The target is a type II toxin-antitoxin system RelE/ParE family toxin from Paratractidigestivibacter sp., shown whole or possibly as one domain: MACKVFESLEARRDLWGTLEYLESVDETGKVVRDLAAGYKAFKQNVEKFPEMYPYSTEPRLCACGCRRARAGKYIVLYKYESGEVKVAHLFHQAQDYAKLV

The starting binder is a nanobody of 126 residues: EVQLVESGGGLVQAGDSLRLSCTASGRTSSVYLMAWFRQAPGKEREFVSVIDLEDGATDYADSVRGRFSISADSAKNTVYLQMNSLKPEDTAVYYCAVPRDYDDDDDDDDDDSFHWGQGTQVTVSS

Structure prediction before any mutation:
């Protein structure tokens, strides 16, 4: 049984902003496609297996129950609580994203 | 396409250990995460363990935590599942899986976002 996936306002802003930026700078379109495909795959996977992705290795995020997946070179942070997946943020893997959340 | 080959299954007694391995080959440039699932007869396939090949983060299903250990040789796209203190309820076909990295023109329209191996049987007798 697939569980519901909810995207926070922050997650939607992160994704939109990232796609907009990448379209403006990525002449090949590959990075945009990798992100879009990776995010779609993440949602499909987590609907079926919400606990398959590991907890964040950052101690504060791990203590809050944040898990993380990868979409292209981006990290998707989410929680699985009360039978629902809640997508919280998306960051480039090179960012110090633990300080930004 | 990614090909996954599991090995190391067998018949053992309760309390014994086994080590499974899974090697990914083919189009592996985007493989960043490898997972083990298992399926007992008449049951749904369930998550067992996962490792992120880029930073080494791991996780386990509660039913195996403390008994199973996942590790990887990321240069060879190979993961290992060390299964200790095996119980009869661990009897299942164990599958290696990697997430599909795109929805390209691959028309394998299956309902899954994973590539799956063929599985290796683990049987634990009491």
């Amino acid at each position: 049984m697939a569980c519901k996936v909810f995207e926070s306002l922050e997650a939607r802003r992160d994704l939109w902003g990232t796609l907009e930026y990448l379209e403006s700078v990525d002449e090949t379109g590959k990075v945009v496609r990798d992100l879009a495909a990776g995010y779609k795959a993440f949602k499909q996977n987590v609907e079926k297996f919400p606990e398959m992705y590991p907890y964040s290795t950052e101690p504060r995020l791990c203590a809050c129950g944040c898990r993380r997946a990868r979409a292209g070179k981006y990290i998707v942070l989410y929680k699985y609580e009360s039978g629902e997946v809640k997508v919280a943020h998306l960051f480039h893997q090179a960012q110090d994203y633990a300080k930004l959340v | 396409e990614v090909q996954l080959v599991e090995s190391g299954g067998g018949l053992v007694q309760a309390g014994d250990s086994l080590r499974l391995s899974c090697t990914a080959s083919g189009r592996t440039s985007s493989v960043y995460l490898m997972a083990w699932f298992r399926q007992a007869p008449g049951k749904e396939r369930e998550f067992v363990s996962v490792i992120d090949l880029e930073d080494g983060a791991t996780d386990y299903a509660d039913s195996v935590r403390g008994r199973f250990s996942i590790s990887a040789d990321s240069a060879k796209n190979t993961v290992y599942l060390q299964m200790n203190s095996l119980k009869p309820e661990d009897t299942a076909v164990y599958y290696c899986a990697v997430p599909r990295d795109y929805d390209d023109d691959d028309d394998d329209d299956d309902d899954d976002s994973f590539h799956w191996g063929q599985g290796t049987q683990v049987t634990v007798s009491s």

The site spans a helical surface from target Lys30 to Asn45, a loop carrying Phe49, Met52, Tyr53 and Pro54, and a strand bearing Arg67, Arg68 and Arg70. At the start, the binder's acidic CDR2 faces the arginines, its framework Phe37 and Phe47 meet the loop, and CDR3 reaches the helical surface. Both chains are numbered sequentially, without an antibody numbering scheme.

Every structure and effect here comes from computation, and none has been confirmed by experiment. Each trial makes substitutions in the binder and is compared with the parent, the best design so far.

Trial 1, V50R + D55L in CDR2, is predicted to bind worse. In the parent, Val50 grazes target Met52 and Pro54, while Asp55 forms salt bridges with target Arg68 and Arg70. The variant has no reliable pose. Adding positive charge and removing negative charge near arginines is a plausible cause, though neither substitution is tested alone.

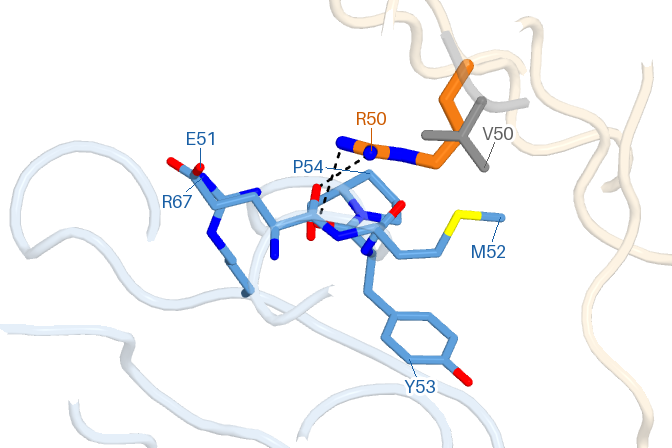
V50R near target Met52, Pro54 and Arg67, with the old side chain in gray, the new one in orange and target residues in blue. These views use one predicted model apiece and draw its polar contacts as dashes; a bond that most other predictions lack is treated as absent in the text.

In trial 2, D52Y + F114Y is predicted to diminish binding. The parent's Asp52 pairs with target Arg68 and Arg70, and its CDR3 Phe114 rests against target Asn45, Phe49 and Met52. The new complex cannot be placed with confidence, and either tyrosine could be responsible.

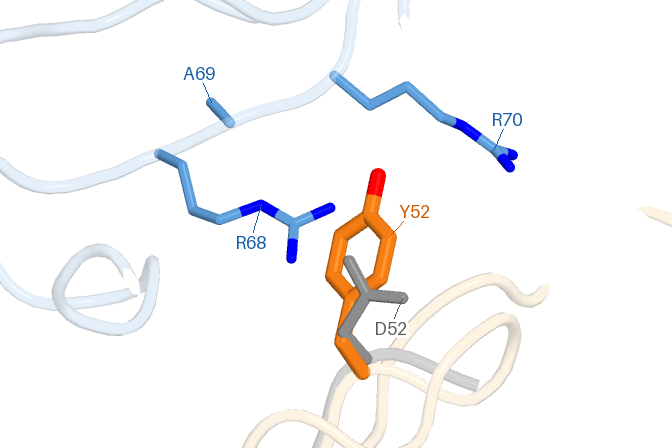
D52Y with target Arg68, Ala69 and Arg70.

Trial 3 makes D52Y alone, which is predicted to bind worse. Again the pose is uncertain. Trading a small carboxylate for a bulky neutral ring probably suits this spot beside the target's arginines poorly. This substitution could account for trial 2, leaving the effect of Tyr114 unknown.

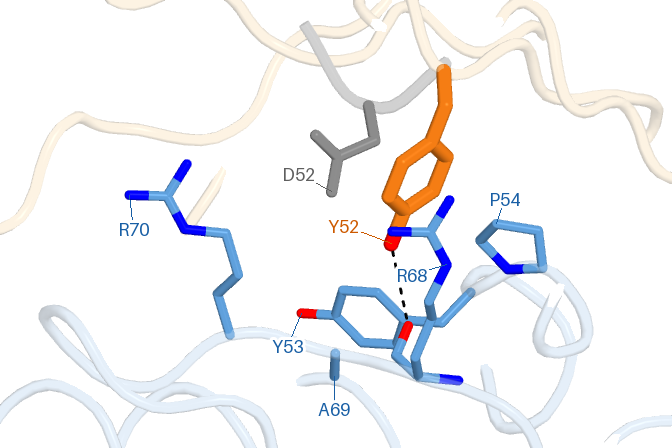
D52Y with target Tyr53, Pro54, Arg68 and Arg70.

Trial 4, D101S in CDR3, leaves predicted binding about the same. Neither aspartate nor serine makes lasting contact with the target, so the charge here seems dispensable. The parent is retained.

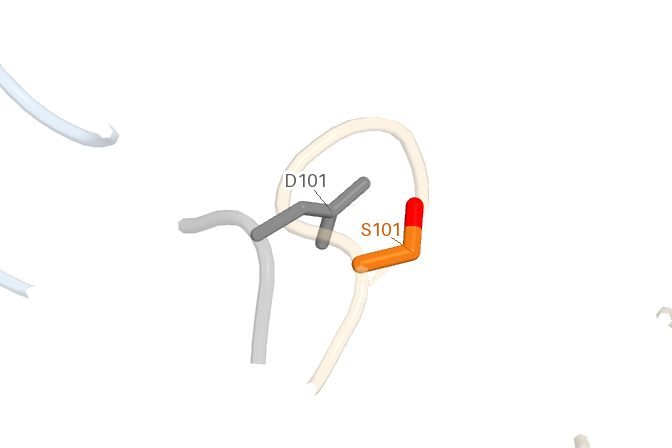
D101S, with no target residue close enough to draw.

With Y32D in CDR1, trial 5 is predicted to diminish binding. The parent's Tyr32 lies against target Arg70, whereas the variant finds no dependable pose. An acid near an arginine sounds attractive, but short aspartate probably cannot replace the surface that the ring offers.

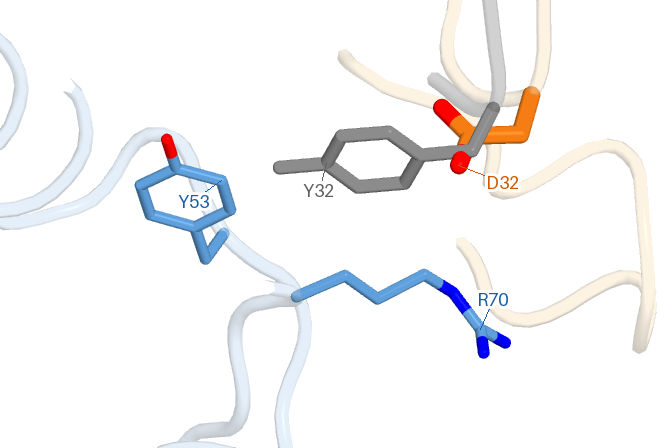
Y32D with target Tyr53 and Arg70.

Trial 6, T58N in CDR2, is predicted to boost binding greatly and becomes the parent. Threonine and asparagine both only brush target Pro54. Meanwhile, binder Asp52 and Asp55 lose their salt bridges to target Arg70, and binder Glu54 stops resting against it. These contacts do not explain the gain.

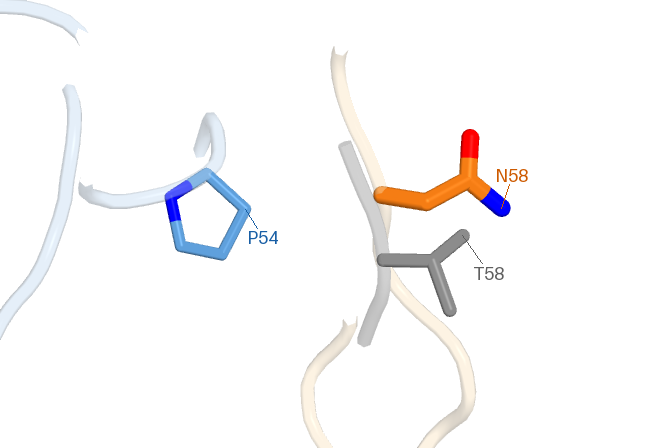
T58N beside target Pro54.

Trial 7, D111V + S113L in CDR3, is predicted to bind far worse. The backbone of binder residue 111 loses its hydrogen bond to target Lys48. Ser113, which hydrogen bonds to target Asn45, becomes a leucine leaning on target Gln44 and Lys48. Branched hydrophobic side chains may fit this polar stretch badly, but their separate effects are unknown. The CDR2 contacts with Arg70 return without rescuing the design.

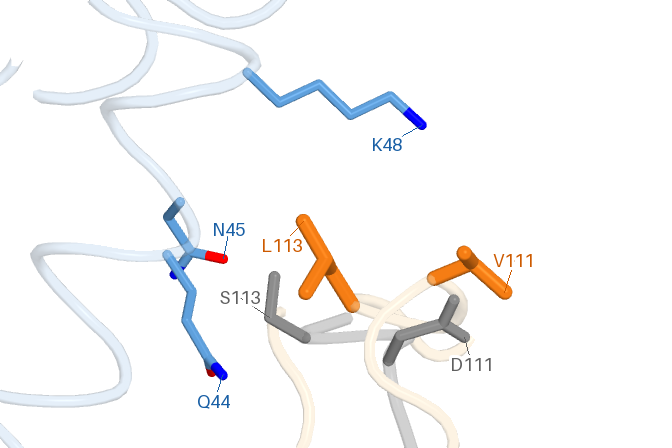
S113L and D111V with target Gln44, Asn45 and Lys48.

In trial 8, V50T + D101Y is predicted to bind far better, and both substitutions are carried forward. Thr50 keeps valine's contact with target Met52 and adds a hydrogen bond to its backbone, as suits a hydroxyl on a similarly shaped side chain. Where Asp101 had no stable partner, Tyr101 lies against target Arg70 and Gly72, with a backbone hydrogen bond to the latter. Binder Phe37 and Pro99 also close in on Met52. Either substitution, or both, may supply the gain.

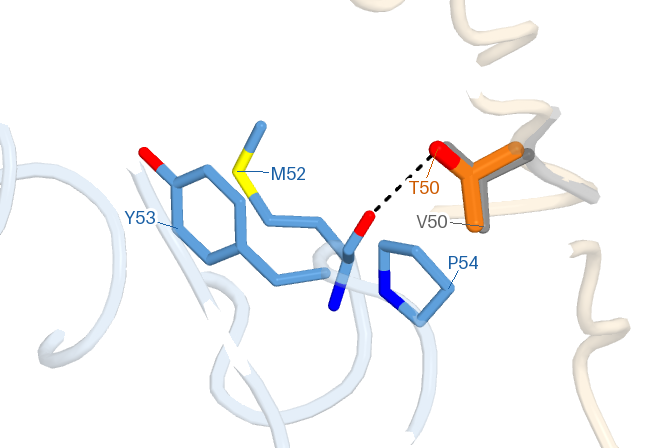
V50T with target Met52, Tyr53 and Pro54.

Trial 9, Y101D + D110N, is predicted to diminish binding. Restoring Asp101 removes the contacts with target Arg70 and Gly72, while Asn110 lacks the hydrogen bond that Asp110 makes to target Gln44. Binder Phe37 and Pro99 also withdraw from target Met52. This fits a useful role for Tyr101, although the second substitution prevents a clean test.

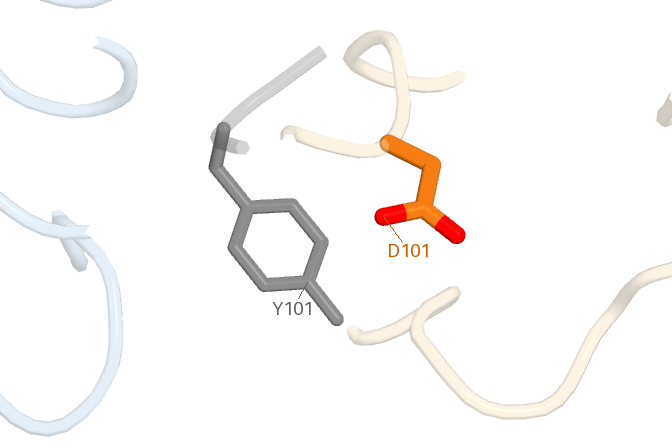
Y101D, with the old binder laid onto the new pose and no target residue close enough to draw.

Trial 10 introduces F114H and is predicted to bind far worse. Phenylalanine touches target Asn45, Phe49 and Met52, but histidine keeps only Phe49. Binder Tyr101 also loses its Arg70 contact and its hydrogen bond to Gly72. The likely lesson of this single substitution is that a polar ring is a poor partner for a largely hydrophobic patch.

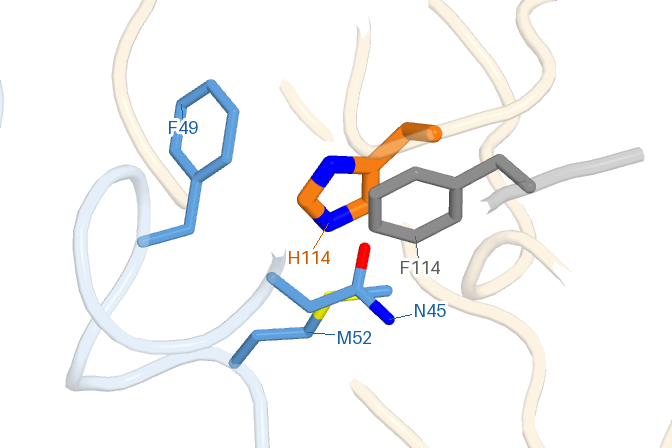
F114H with target Asn45, Phe49 and Met52.

For trial 11, D55T + F114L is predicted to boost binding, and this design becomes the parent. Leu114 preserves the contacts with target Asn45, Phe49 and Met52, suggesting that the patch needs a nonpolar partner but not necessarily an aromatic one. Thr55 rests against target Arg68 in place of aspartate's salt bridge, and neighbouring binder Glu54 takes up a bridge to that arginine. The credit cannot be divided between the two substitutions.

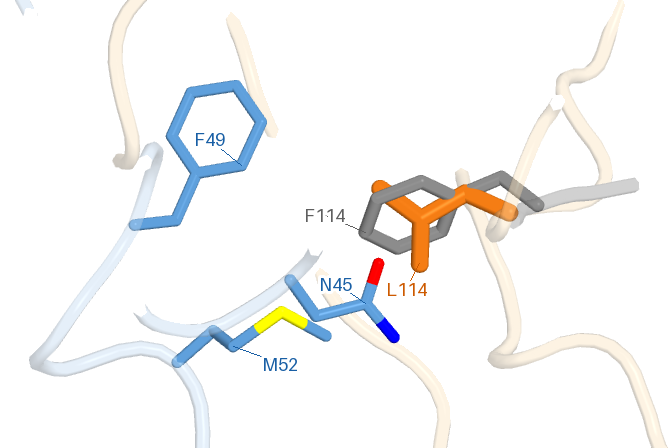
F114L with target Asn45, Phe49 and Met52.

Trial 12, N58Y + D59S in CDR2, is predicted to bind worse. Tyr58, like asparagine, only skims target Pro54. Ser59 gives up aspartate's salt bridge to target Arg67 and makes only glancing contacts. The cost could come from that bridge or from removing Asn58, which helped in trial 6.

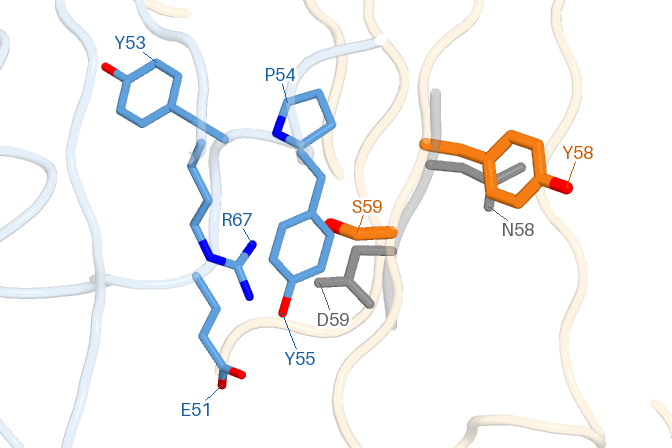
D59S and N58Y with target Glu51, Pro54, Tyr55 and Arg67.

T50N + Y101N, in trial 13, is predicted to diminish binding. Asn50 retains threonine's contacts with target Met52 and Pro54 and adds a hydrogen bond to the backbone of target Glu51. Tyr101 only grazes target Gly72 in this parent, and Asn101 has no consistent contact. Elsewhere, binder Asp104 loses a salt bridge to target Arg33. The cause is unclear, but an extra hydrogen bond does not guarantee a better design.

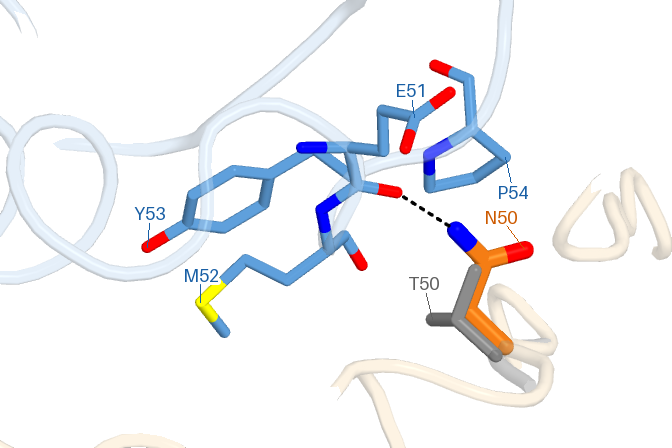
T50N with target Glu51, Met52, Tyr53 and Pro54.

Trial 14, Y32K + S113P, makes little difference to predicted binding and is not adopted. Lys32 lies against target Arg70 as tyrosine does, despite its like charge. Together with Y32D, this suggests that reach matters more than charge here. Pro113 stays against target Ala41, Gln44 and Asn45 without serine's hydrogen bonds, so those bonds may be dispensable, unless the two substitutions offset each other.

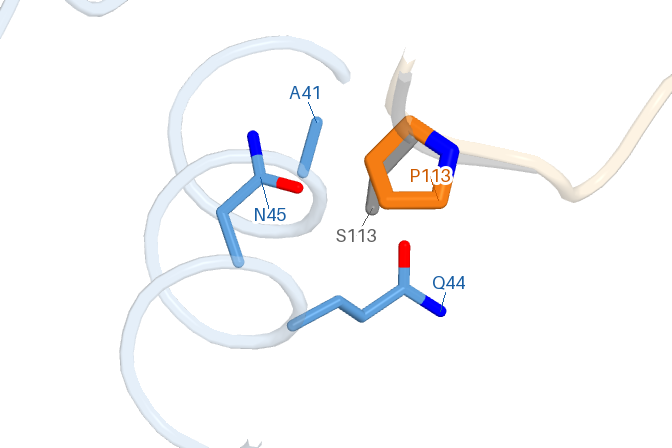
S113P with target Ala41, Gln44 and Asn45.

In trial 15, Y102W in CDR3 leaves predicted binding essentially unchanged, so the parent stays. Tyrosine covers target Ala37 and Ala41, and tryptophan extends this to Gly38. These small residues appear to leave room for either ring, with no evident reward for the larger.

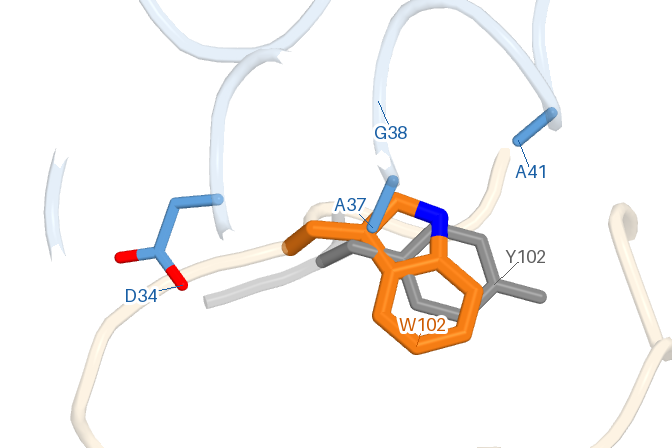
Y102W with target Asp34, Ala37, Gly38 and Ala41.

Trial 16, D59A + D105G, is predicted to bind about as well as the parent and is not kept. Ala59 exchanges the salt bridge to target Arg67 for contact with target Tyr55, and Gly105 loses aspartate's faint touch on target Lys30. Binder Asp52 and Glu54 also lose their bridges to target Arg68. Individual salt bridges thus seem replaceable, which makes the Arg67 bridge a doubtful explanation for trial 12.

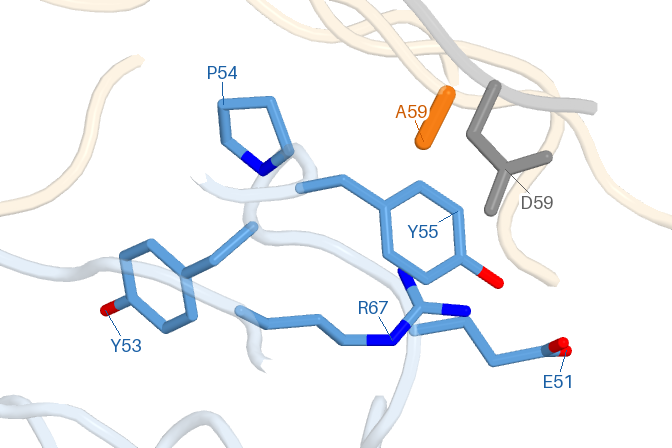
D59A with target Glu51, Pro54, Tyr55 and Arg67.

The best design comes from trial 11 and carries V50T + D55T + T58N + D101Y + F114L. It has a confidently modelled interface and is predicted to bind far better than the start.

Its sequence is: EVQLVESGGGLVQAGDSLRLSCTASGRTSSVYLMAWFRQAPGKEREFVSTIDLETGANDYADSVRGRFSISADSAKNTVYLQMNSLKPEDTAVYYCAVPRYYDDDDDDDDDDSLHWGQGTQVTVSS

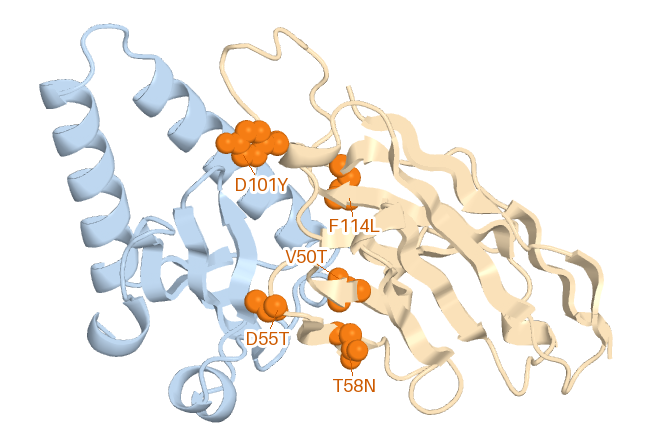
The final complex, with the target in pale blue, the binder in pale orange and side chains that differ from the start as orange spheres.

The predictions favor a binder that covers target Phe49 and Met52 with nonpolar side chains: here Phe37, Phe47 and Trp116 from the framework, with leucine or phenylalanine at 114. They favor Thr50, whose hydroxyl reaches the Met52 backbone, together with Tyr101, although neither is tested alone. Asn58 brings a large predicted gain that its contacts leave unexplained.

Toward the target's arginines, the predictions favor keeping Asp52 within a generally acidic CDR2, while allowing threonine at 55 and alanine at 59. Binder position 32 appears to need a side chain long enough to lie against target Arg70, and position 102 accepts tyrosine or tryptophan over the target's helical alanines. The clearest things to avoid are histidine at 114, tyrosine at 52 and aspartate at 32. The predictions also disfavor V50R + D55L and D111V + S113L, though only as pairs.